A site made mostly of loops, with helix and strand at its edge, poses a mixed chemical problem: a binder has to cover nonpolar side chains while finding hydrogen-bond partners for the polar groups and backbone among them. Here that site lies on the Arabidopsis thaliana cytochrome b561, DM13 and DOMON domain-containing protein At5g54830, and the binder is an antibody Fv.

Target sequence: SSLIGHESEFKMLQHQLRGVFTVVDDCSFRVSRFDMLSGSEVHWWGAMSSDFDNMTNDGFVISDQKLNQTFKNSSFIVRLLGNVTWDKLGVVSVWDLPTASDFGHVLLS

Starting design: VH: QVQLQQSGPRLVRPSQTLSLTCAISGDSVSSNSAAWSWIRQSPSRGLEWLGYTYYRSKWYNDYAVSVKSRITVNPDTSRNQFTLQLNSVTPEDTALYYCARGRHYWAFDYWGQGTLVTVSS VL: QSALTQPASVSGSPGQSITISCTGTSSDVGSYNYVSWYQQHPDKAPKVLLYYVSNRPSGVSSRFSGSKSGNTASLTISGLQAEDQADYHCSSYTSSNTLVFGGGTKLTVL

In silico complex, binder last:
């Protein structure tokens, strides 16, 4: 994908979310210096835009790796689910599913 | 304005199934921003969260450990309602039952009127 | 059984401030800001006063405020009024992916 090597910082909205997002290859991204206060059932969430209605109505889980703990200055690789490709994503969010809450996100275009 | 209206029997015999219904107006049971809970209240245990159902591209459920083997919470989109089924009840299940809408940060912002259910012979 | 400890009762005079505590563990109040407070008058359903420790919903008086330190959350009611006489309940999310409530506090306004 033309997004490989793309890097941006998370826009913090809630839960003291911070970090750097880097597209590594066609099926994974890295987060660096990642901070987050614990949420309830937190997922890596994808959508075409950061509009709240688009995120809630048309968003979807993009990785099996859940975020159900506090993170402090953490770095790790996140693998996309097999049916998820970069061309389906305009935004990647840290999303608390039961509360429909965007902790923060990156824009991919 | 959101309103939750409860219905169901007030007397249930031991070993039977307690069934309650919560009808929703002013919102949708399939709202992508809400979760729909059952909570009960008794003098001995206070408020007790039992479980919920919610829709986020598919339907999800979660239940309190204490009742997980006996409980089902189901949505009904055609009637815009959700139900509680609690199997194999005993007198310890006697309580005032509430349905409630959960929103951001697990705040329960709308509650039903309450249904006092007595479990006895 | 309540997982969160609240005093059974509290009293105060009109105009005073009172504080109600809600003590949990590192597996609930200590780990999550998903702490809420509810006011319940006799024969009524609970009504949310605060969520996310200290956020007030629209329409809730600024006399109600909340805070958290360690494993203990606190509700403070300033300028106490007769209509504040009610039961007060706290709640928290837990690491077992459940919600728990405190045992409730009866506030009497003298």
């Amino acid at each position: 994908s033309s997004l490989i090597g793309h890097e941006s910082e998370f826009k913090m909205l809630q839960h003291q979310l911070r970090g750097v997002f880097t597209v590594v290859d066609d099926c994974s991204f890295r987060v660096s210096r990642f901070d987050m206060l614990s949420g309830s059932e937190v997922h890596w969430w994808g959508a075409m835009s950061s509009d709240f209605d688009n995120m809630t109505n048309d968003g979807f889980v993009i990785s099996d790796q859940k975020l159900n703990q506090t993170f402090k200055n953490s770095s790790f690789i996140v693998r996309l689910l097999g049916n998820v490709t970069w061309d389906k994503l305009g935004v990647v969010s840290v999303w608390d599913l039961p509360t429909a809450s965007d902790f923060g996100h990156v824009l991919l275009s | 304005q959101v309103q939750l209206q409860q219905s169901g029997p007030r007397l249930v015999r031991p070993s039977q199934t307690l069934s309650l219904t919560c009808a929703i107006s002013g919102d949708s049971v399939s709202s992508n921003s809400a979760a729909w809970s059952w909570i009960r209240q008794s003098p001995s245990r206070g408020l007790e969260w039992l479980g919920y159902t919610y829709y986020r591209s598919k339907w999800y459920n979660d239940y309190a450990v204490s009742v997980k083997s006996r409980i089902t919470v189901n949505p009904d989109t055609s009637r815009n309602q959700f139900t509680l089924q609690l199997n194999s009840v005993t007198p310890e299940d006697t309580a005032l039952y509430y349905c409630a809408r959960g929103r951001h940060y697990w705040a329960f912002d709308y509650w039903g009127q309450g249904t006092l259910v007595t479990v006895s012979s | 059984q309540s997982a969160l400890t609240q005093p059974a009762s509290v009293s105060g005079s009109p105009g005073q401030s009172i504080t109600i505590s809600c003590t949990g563990t590192s597996s609930d109040v200590g780990s999550y800001n998903y702490v809420s407070w509810y006011q319940q008058h006799p024969d009524k359903a609970p009504k949310v006063l605060l969520y996310y420790v200290s956020n007030r919903p629209s329409g809730v008086s600024s006399r109600f405020s909340g805070s958290k330190s360690g494993n203990t959350a606190s509700l403070t009611i300033s300028g106490l009024q007769a209509e504040d006489q009610a039961d007060y309940h706290c709640s928290s999310y837990t690491s077992s992916n459940t919600l728990v409530f405190g045992g409730g506090t009866k506030l009497t306004v003298l």

Every structure, gain, loss and tie described here is computed, not measured. Residues are numbered sequentially along each chain, not by an antibody scheme. Each step mutates the template, meaning the best design so far, and is judged against it.

Step 1 changes heavy Arg56 to Met in CDR-H2 and heavy Tyr105 to Pro in CDR-H3, and is predicted to be neutral. Neither this variant nor the starting design can be placed reliably on the target, so there are no contacts to compare. The starting design remains the template.

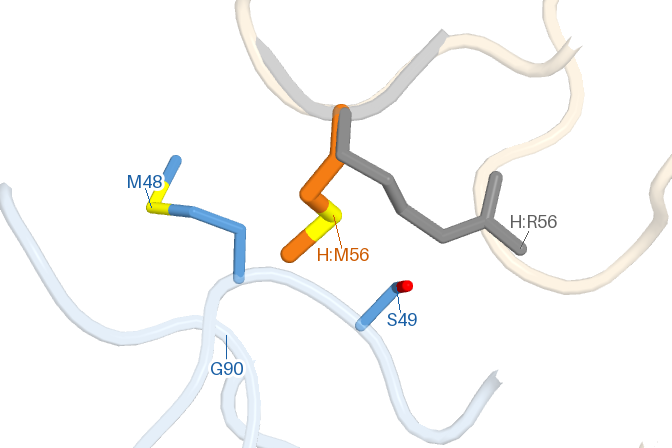
Heavy Arg56 to Met near target Met48, Ser49 and Gly90, with the old binder overlaid on the new pose, the old side chain gray, the new one orange and the target blue. Only one of the repeated predictions is pictured each time, with dashes for its possible hydrogen bonds; a bond that most other predictions lack is treated as absent in the text.

Step 2 pairs heavy Ala35 to Val in CDR-H1 with heavy His104 to Arg in CDR-H3. It is predicted to be strongly beneficial and becomes the template. The Fv now takes a definite position, with heavy Val35 against target Pro98 and heavy Arg104 against target Phe52. Valine offers a proline ring more nonpolar surface than alanine does, and arginine can lie along an aromatic face. Either or both could explain the gain.

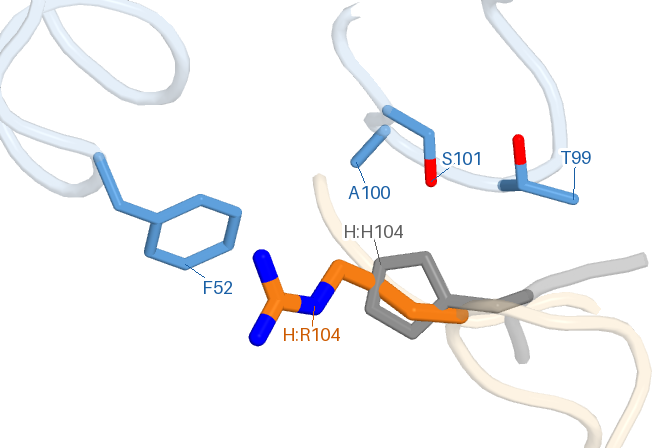
Heavy His104 to Arg beside target Phe52, Thr99, Ala100 and Ser101.

In step 3, heavy Tyr60 to Met, heavy Arg104 to Thr, light Tyr32 to Thr and light Tyr34 to Ser are together predicted to be strongly deleterious. The defined pose disappears. In the template, heavy Tyr60 rests on target Glu41 and Leu97, and heavy Arg104 on target Phe52. In CDR-L1, light Tyr32 covers target His15 and Leu37 and hydrogen-bonds to Ser38, while light Tyr34 bonds to target Gln14 and His15. The smaller replacements probably cannot span these distances.

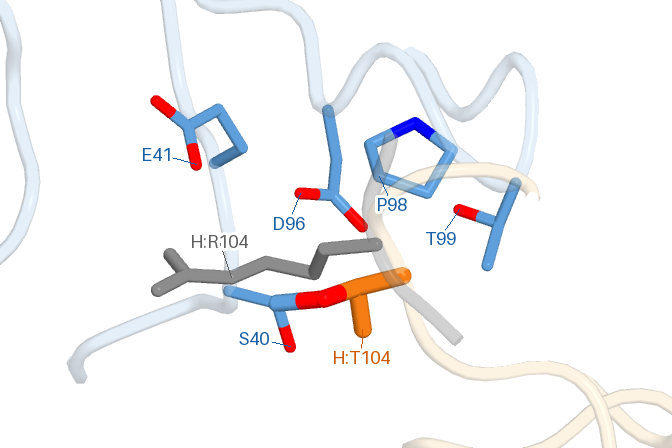
Heavy Arg104 to Thr, overlaid on the new pose, with target Ser40, Glu41, Asp96, Pro98 and Thr99.

Step 4 makes four heavy-chain mutations, Asn32 to Tyr, Ser33 to Asn, Arg56 to Trp and Trp106 to Tyr, and is predicted to be strongly deleterious. No dependable placement remains. In the template, heavy Asn32 hydrogen-bonds to target Asn57, heavy Ser33 grazes target Thr56 and Ala100, heavy Arg56 bonds to the backbone of target Leu97 and Pro98, and heavy Trp106 covers target Pro98 and Thr99. A rigid indole is unlikely to reproduce arginine's backbone bonds, though the other mutations may share the blame.

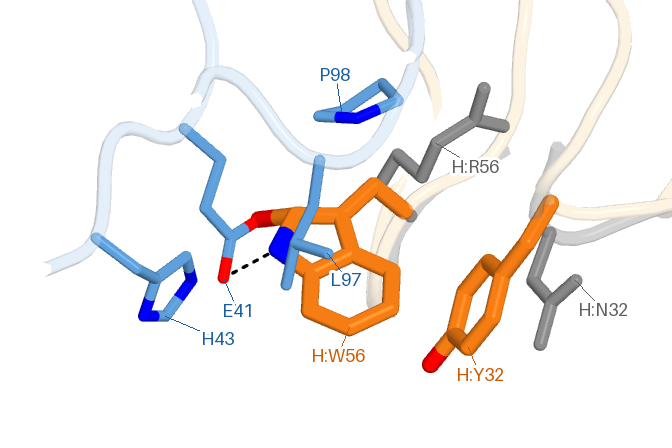
Heavy Arg56 to Trp and Asn32 to Tyr, overlaid on the new pose, with target Glu41, His43, Leu97 and Pro98.

Heavy Val35 to Ala, heavy Arg104 to Tyr and light Asn97 to Ser make up step 5, which is predicted to be deleterious. Heavy Tyr104 still meets target Phe52, but cover of target Pro98 thins, as heavy Ala35 hardly reaches it and heavy Trp106 loses it. In CDR-L3, light Ser97 keeps the bond to the target Gly39 backbone but drops the one to Ser38. The cost may be spread over these losses.

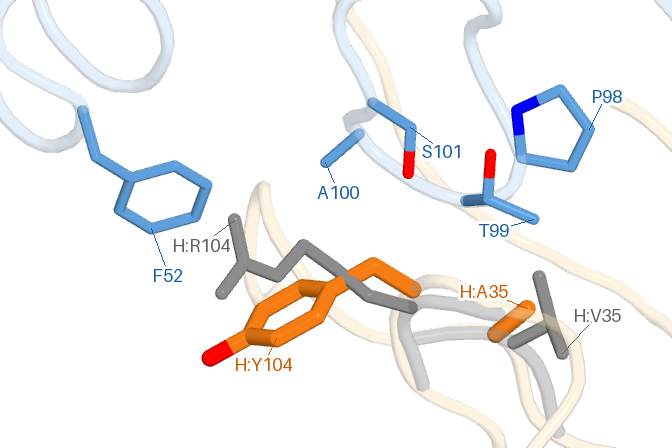
Heavy Arg104 to Tyr and Val35 to Ala with target Phe52 and Pro98 through Ser101.

Step 6 combines heavy Ser31 to Arg, Val35 to Ala, Ser37 to Asn and Arg103 to Thr with light Arg56 to Gln. The set is predicted to be beneficial, and all five enter the template. Heavy Ala35 loosens contact with target Pro98, heavy position 103 only skims target Thr99 before and after, and the other three have no lasting target contact. The benefit may be indirect: heavy Arg104 gains a hydrogen bond to target Thr56 and, through its own backbone, one to target Ser101, although heavy Tyr105 leaves target Gln14.

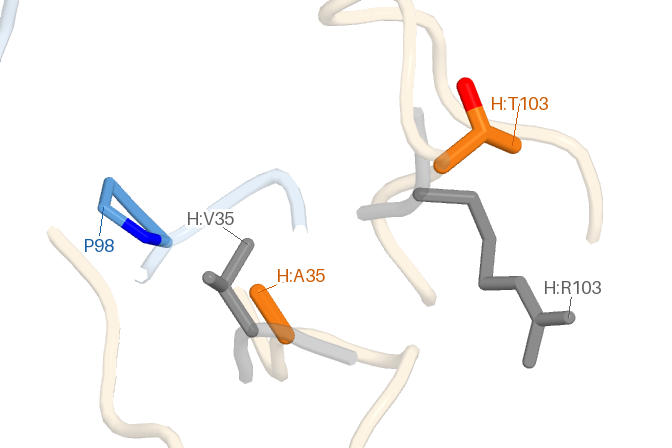
Heavy Val35 to Ala and Arg103 to Thr with target Pro98.

Step 7, heavy Tyr52 to Arg, Arg56 to Asn and Trp106 to Gln, is predicted to be strongly deleterious. The Fv no longer settles on the site. All three original residues engage target Pro98, the aromatics by nonpolar contact and the arginine by a bond to its backbone. Stripping that loop of its partners is a likely cause.

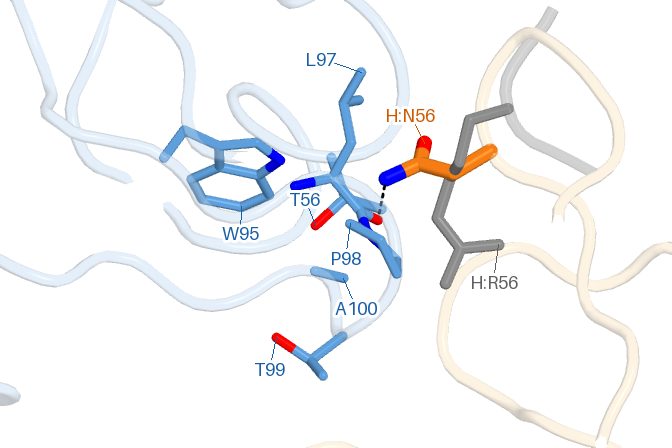
Heavy Arg56 to Asn with target Thr56, Trp95 and Leu97 through Ala100.

In step 8, heavy Ser33 to Thr with light Asn97 to Ser is predicted to be slightly beneficial, and both are kept. Heavy Thr33, with its extra methyl group, reaches target Phe52, where serine only brushed Thr56 and Ala100. This may outweigh the losses: light Ser97 gives up asparagine's contacts with target Gly39 and Ser40, and heavy Arg104 loses its bond to target Thr56.

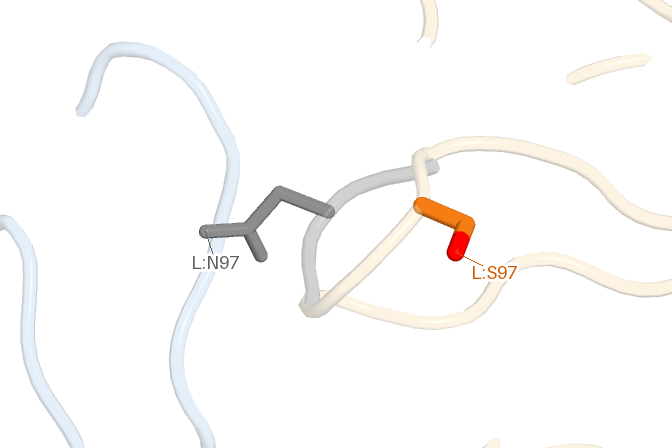
Light Asn97 to Ser, overlaid on the new pose, with no target residue near enough to draw.

Step 9 takes heavy Thr33 to Ser and light Ser95 to Asp, and is predicted to be deleterious. Heavy position 33 loses target Phe52, while light Asp95 still bonds to target Ser38, using its own backbone, and light Tyr93 gains contact with target Gly39. The missing methyl is a plausible cause, as is the new charge.

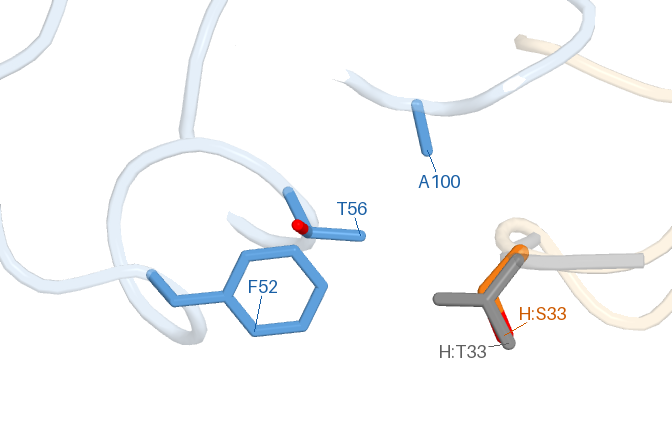
Heavy Thr33 to Ser with target Phe52, Thr56 and Ala100.

Step 10 changes heavy Thr33 to Ser, Ala35 to Val and Tyr105 to His, a combination predicted to be slightly deleterious. It looks like a trade, since heavy Val35 recovers target Pro98 while heavy Ser33 lets go of target Phe52. Elsewhere, heavy Arg104 gains hydrogen bonds and light Tyr32 slips off target Leu37. Neither residue at heavy position 105 holds a contact.

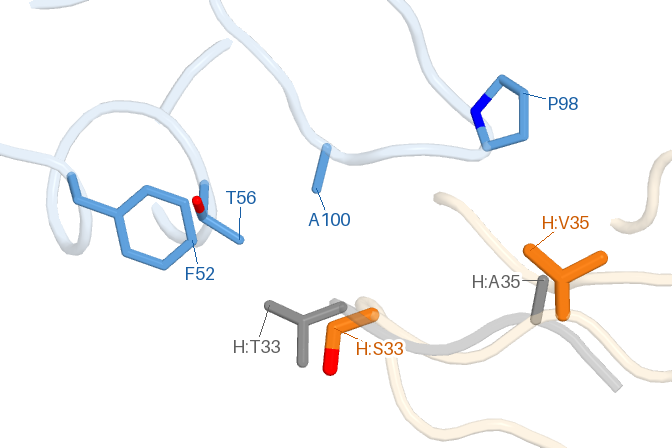
Heavy Thr33 to Ser and Ala35 to Val with target Phe52, Thr56, Pro98 and Ala100.

Heavy Ala35 to Val and light Ser31 to Asn, in step 11, are predicted to be slightly beneficial and are carried forward. Valine again sits against target Pro98, this time with heavy Thr33 retained. Heavy Arg56 also closes on that proline, heavy Arg104 bonds to the target Thr99 backbone and light Tyr93 meets target Gly39, though heavy Trp106 leaves target Ser40. Light position 31 stays at the fringe of target Gln16 and Leu37. The contacts point toward valine, but the step does not isolate it.

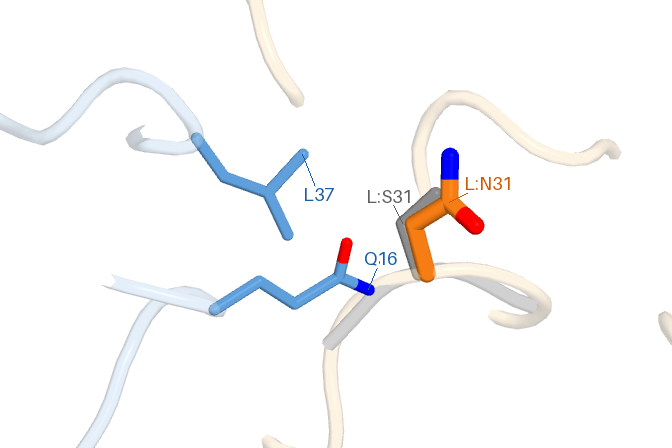
Light Ser31 to Asn beside target Gln16 and Leu37.

Step 12 is a single mutation, light Tyr34 to Trp, and is predicted to be strongly deleterious. Tryptophan touches target His15, Gly39, Ser40 and Thr99, but forfeits tyrosine's hydrogen bonds to Gln14 and His15. Other aromatics suffer too: heavy Tyr60, heavy Trp106 and light Tyr32 lose target Glu41, Thr99 and His15, respectively. Broader contact apparently cannot repay the lost hydroxyl and the disturbance from a larger ring.

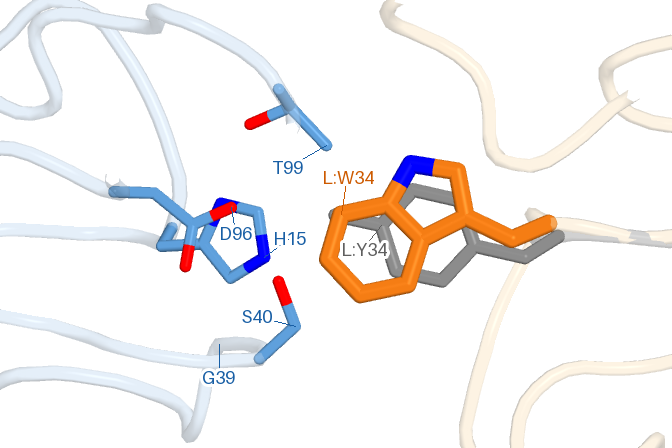
Light Tyr34 to Trp, overlaid on the new pose, with target His15, Gly39, Ser40, Asp96 and Thr99.

Step 13 brings together heavy Thr33 to Ser, light Asn31 to Asp and light Ser95 to Asp, and is predicted to be deleterious. Light Asp31 sits closer against target Leu37, and light Asp95 keeps its backbone bond to target Ser38. The damage seems to lie in the heavy chain, where position 33 loses target Phe52, Arg56 draws back from target Pro98, and Arg104 loses its bonds to the target backbone at Thr99 and Ala100.

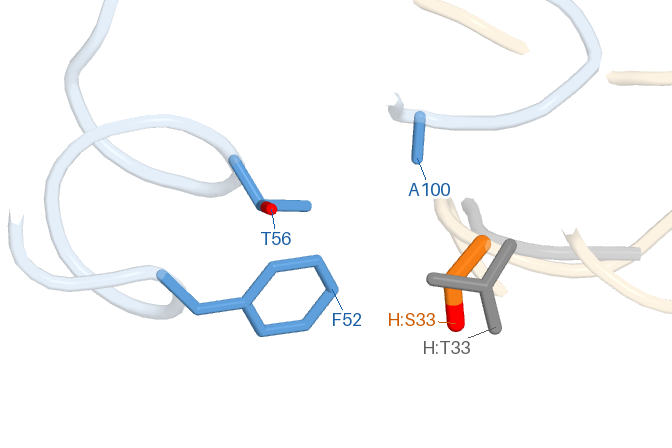
Heavy Thr33 to Ser beside target Phe52, Thr56 and Ala100.

For step 14, heavy Thr33 to Ser, heavy Tyr105 to His and light Ser97 to Asn, the predicted effect is deleterious. In the current template light Ser97 does reach the target Gly39 backbone, and asparagine bonds to target Ser40 instead. Heavy Tyr52 and Trp106 also engage that serine. This apparently fails to offset heavy positions 32, 33 and 54 losing target Asn57, Phe52 and Leu97, respectively.

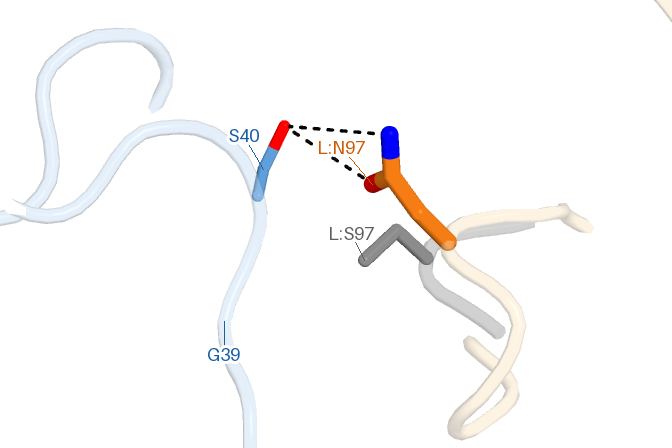
Light Ser97 to Asn with target Gly39 and Ser40.

Step 15 changes only heavy Tyr60 to Glu, which is predicted to be strongly deleterious. Glutamate keeps contact with target Leu97 but not Glu41, and the Fv shifts. Heavy Val35 and Arg56 come off target Pro98, and heavy Tyr54 off target Leu97, while new contacts form with target Asp53, Thr56 and Ala100. Repulsion from target Glu41 and loss of the aromatic ring probably drive the shift.

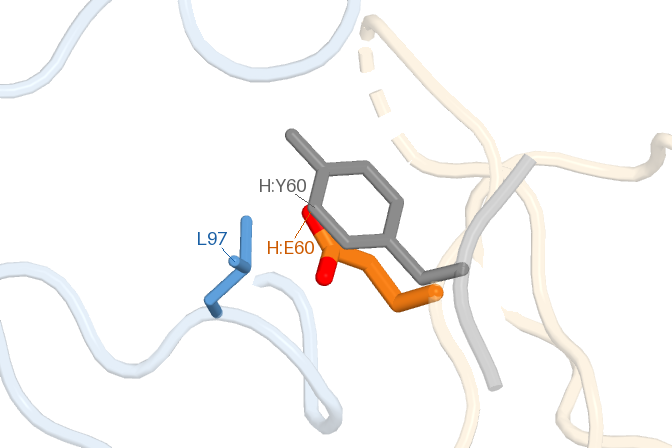
Heavy Tyr60 to Glu, overlaid on the new pose, with target Leu97.

In step 16, heavy Thr33 to Ser with light Ser97 to Gln is predicted to be deleterious. Neither new residue holds on to the target, so their contacts with its Phe52, Gly39 and Ser40 vanish. Bonds from light Ser95 to target Ser38 and from heavy Arg104 to target Thr99 go too. Serine may be too small for its place, and glutamine too long.

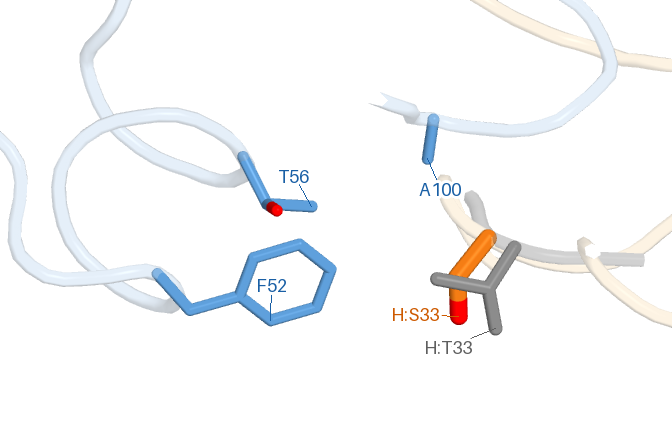
Heavy Thr33 to Ser near target Phe52, Thr56 and Ala100.

The best design overall is the template from step 11, predicted to be far better than the start and to have a well-defined interface. It carries heavy Arg31, Thr33, Val35, Asn37, Thr103 and Arg104, with light Asn31, Gln56 and Ser97.

Final design: VH: QVQLQQSGPRLVRPSQTLSLTCAISGDSVSRNTAVWNWIRQSPSRGLEWLGYTYYRSKWYNDYAVSVKSRITVNPDTSRNQFTLQLNSVTPEDTALYYCARGTRYWAFDYWGQGTLVTVSS VL: QSALTQPASVSGSPGQSITISCTGTSSDVGNYNYVSWYQQHPDKAPKVLLYYVSNQPSGVSSRFSGSKSGNTASLTISGLQAEDQADYHCSSYTSSSTLVFGGGTKLTVL

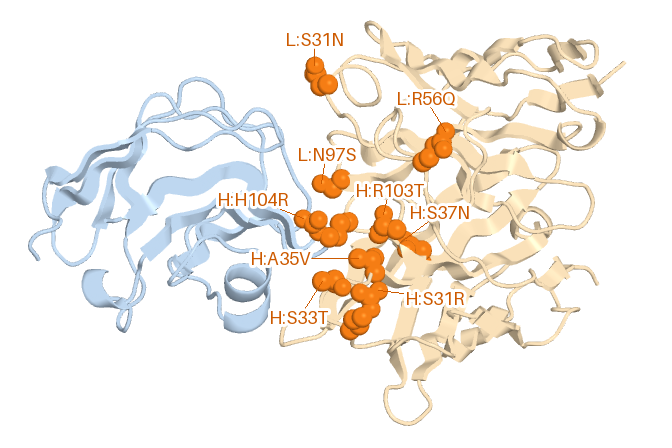
The whole final complex, with the target pale blue, the binder pale orange and side chains that differ from the start as orange spheres.

The predictions favor a binder that surrounds target Leu97, Pro98 and Thr99 with nonpolar surface while hydrogen-bonding to their backbone. Heavy Tyr54, Tyr60 and Trp106 supply the rings, and heavy Arg56 and Arg104 the long donors. Valine at heavy 35 adds cover, though alanine is tolerated. Target Phe52 is met by heavy Arg104 and Thr33. Every return to serine at heavy 33 fares worse, although it always comes with other mutations.

On the polar side, the predictions favor light Tyr32, Tyr34 and Tyr93, which combine ring contact with hydrogen bonds around target Gln14, His15 and Leu37 through Ser40, supported by small serines at light 95 and 97. The clearest things to avoid, each seen alone, are tryptophan at light 34 and glutamate at heavy 60. With less certainty, the predictions also disfavor aspartate at light 95 and replacing several of the contacting aromatics and arginines at once.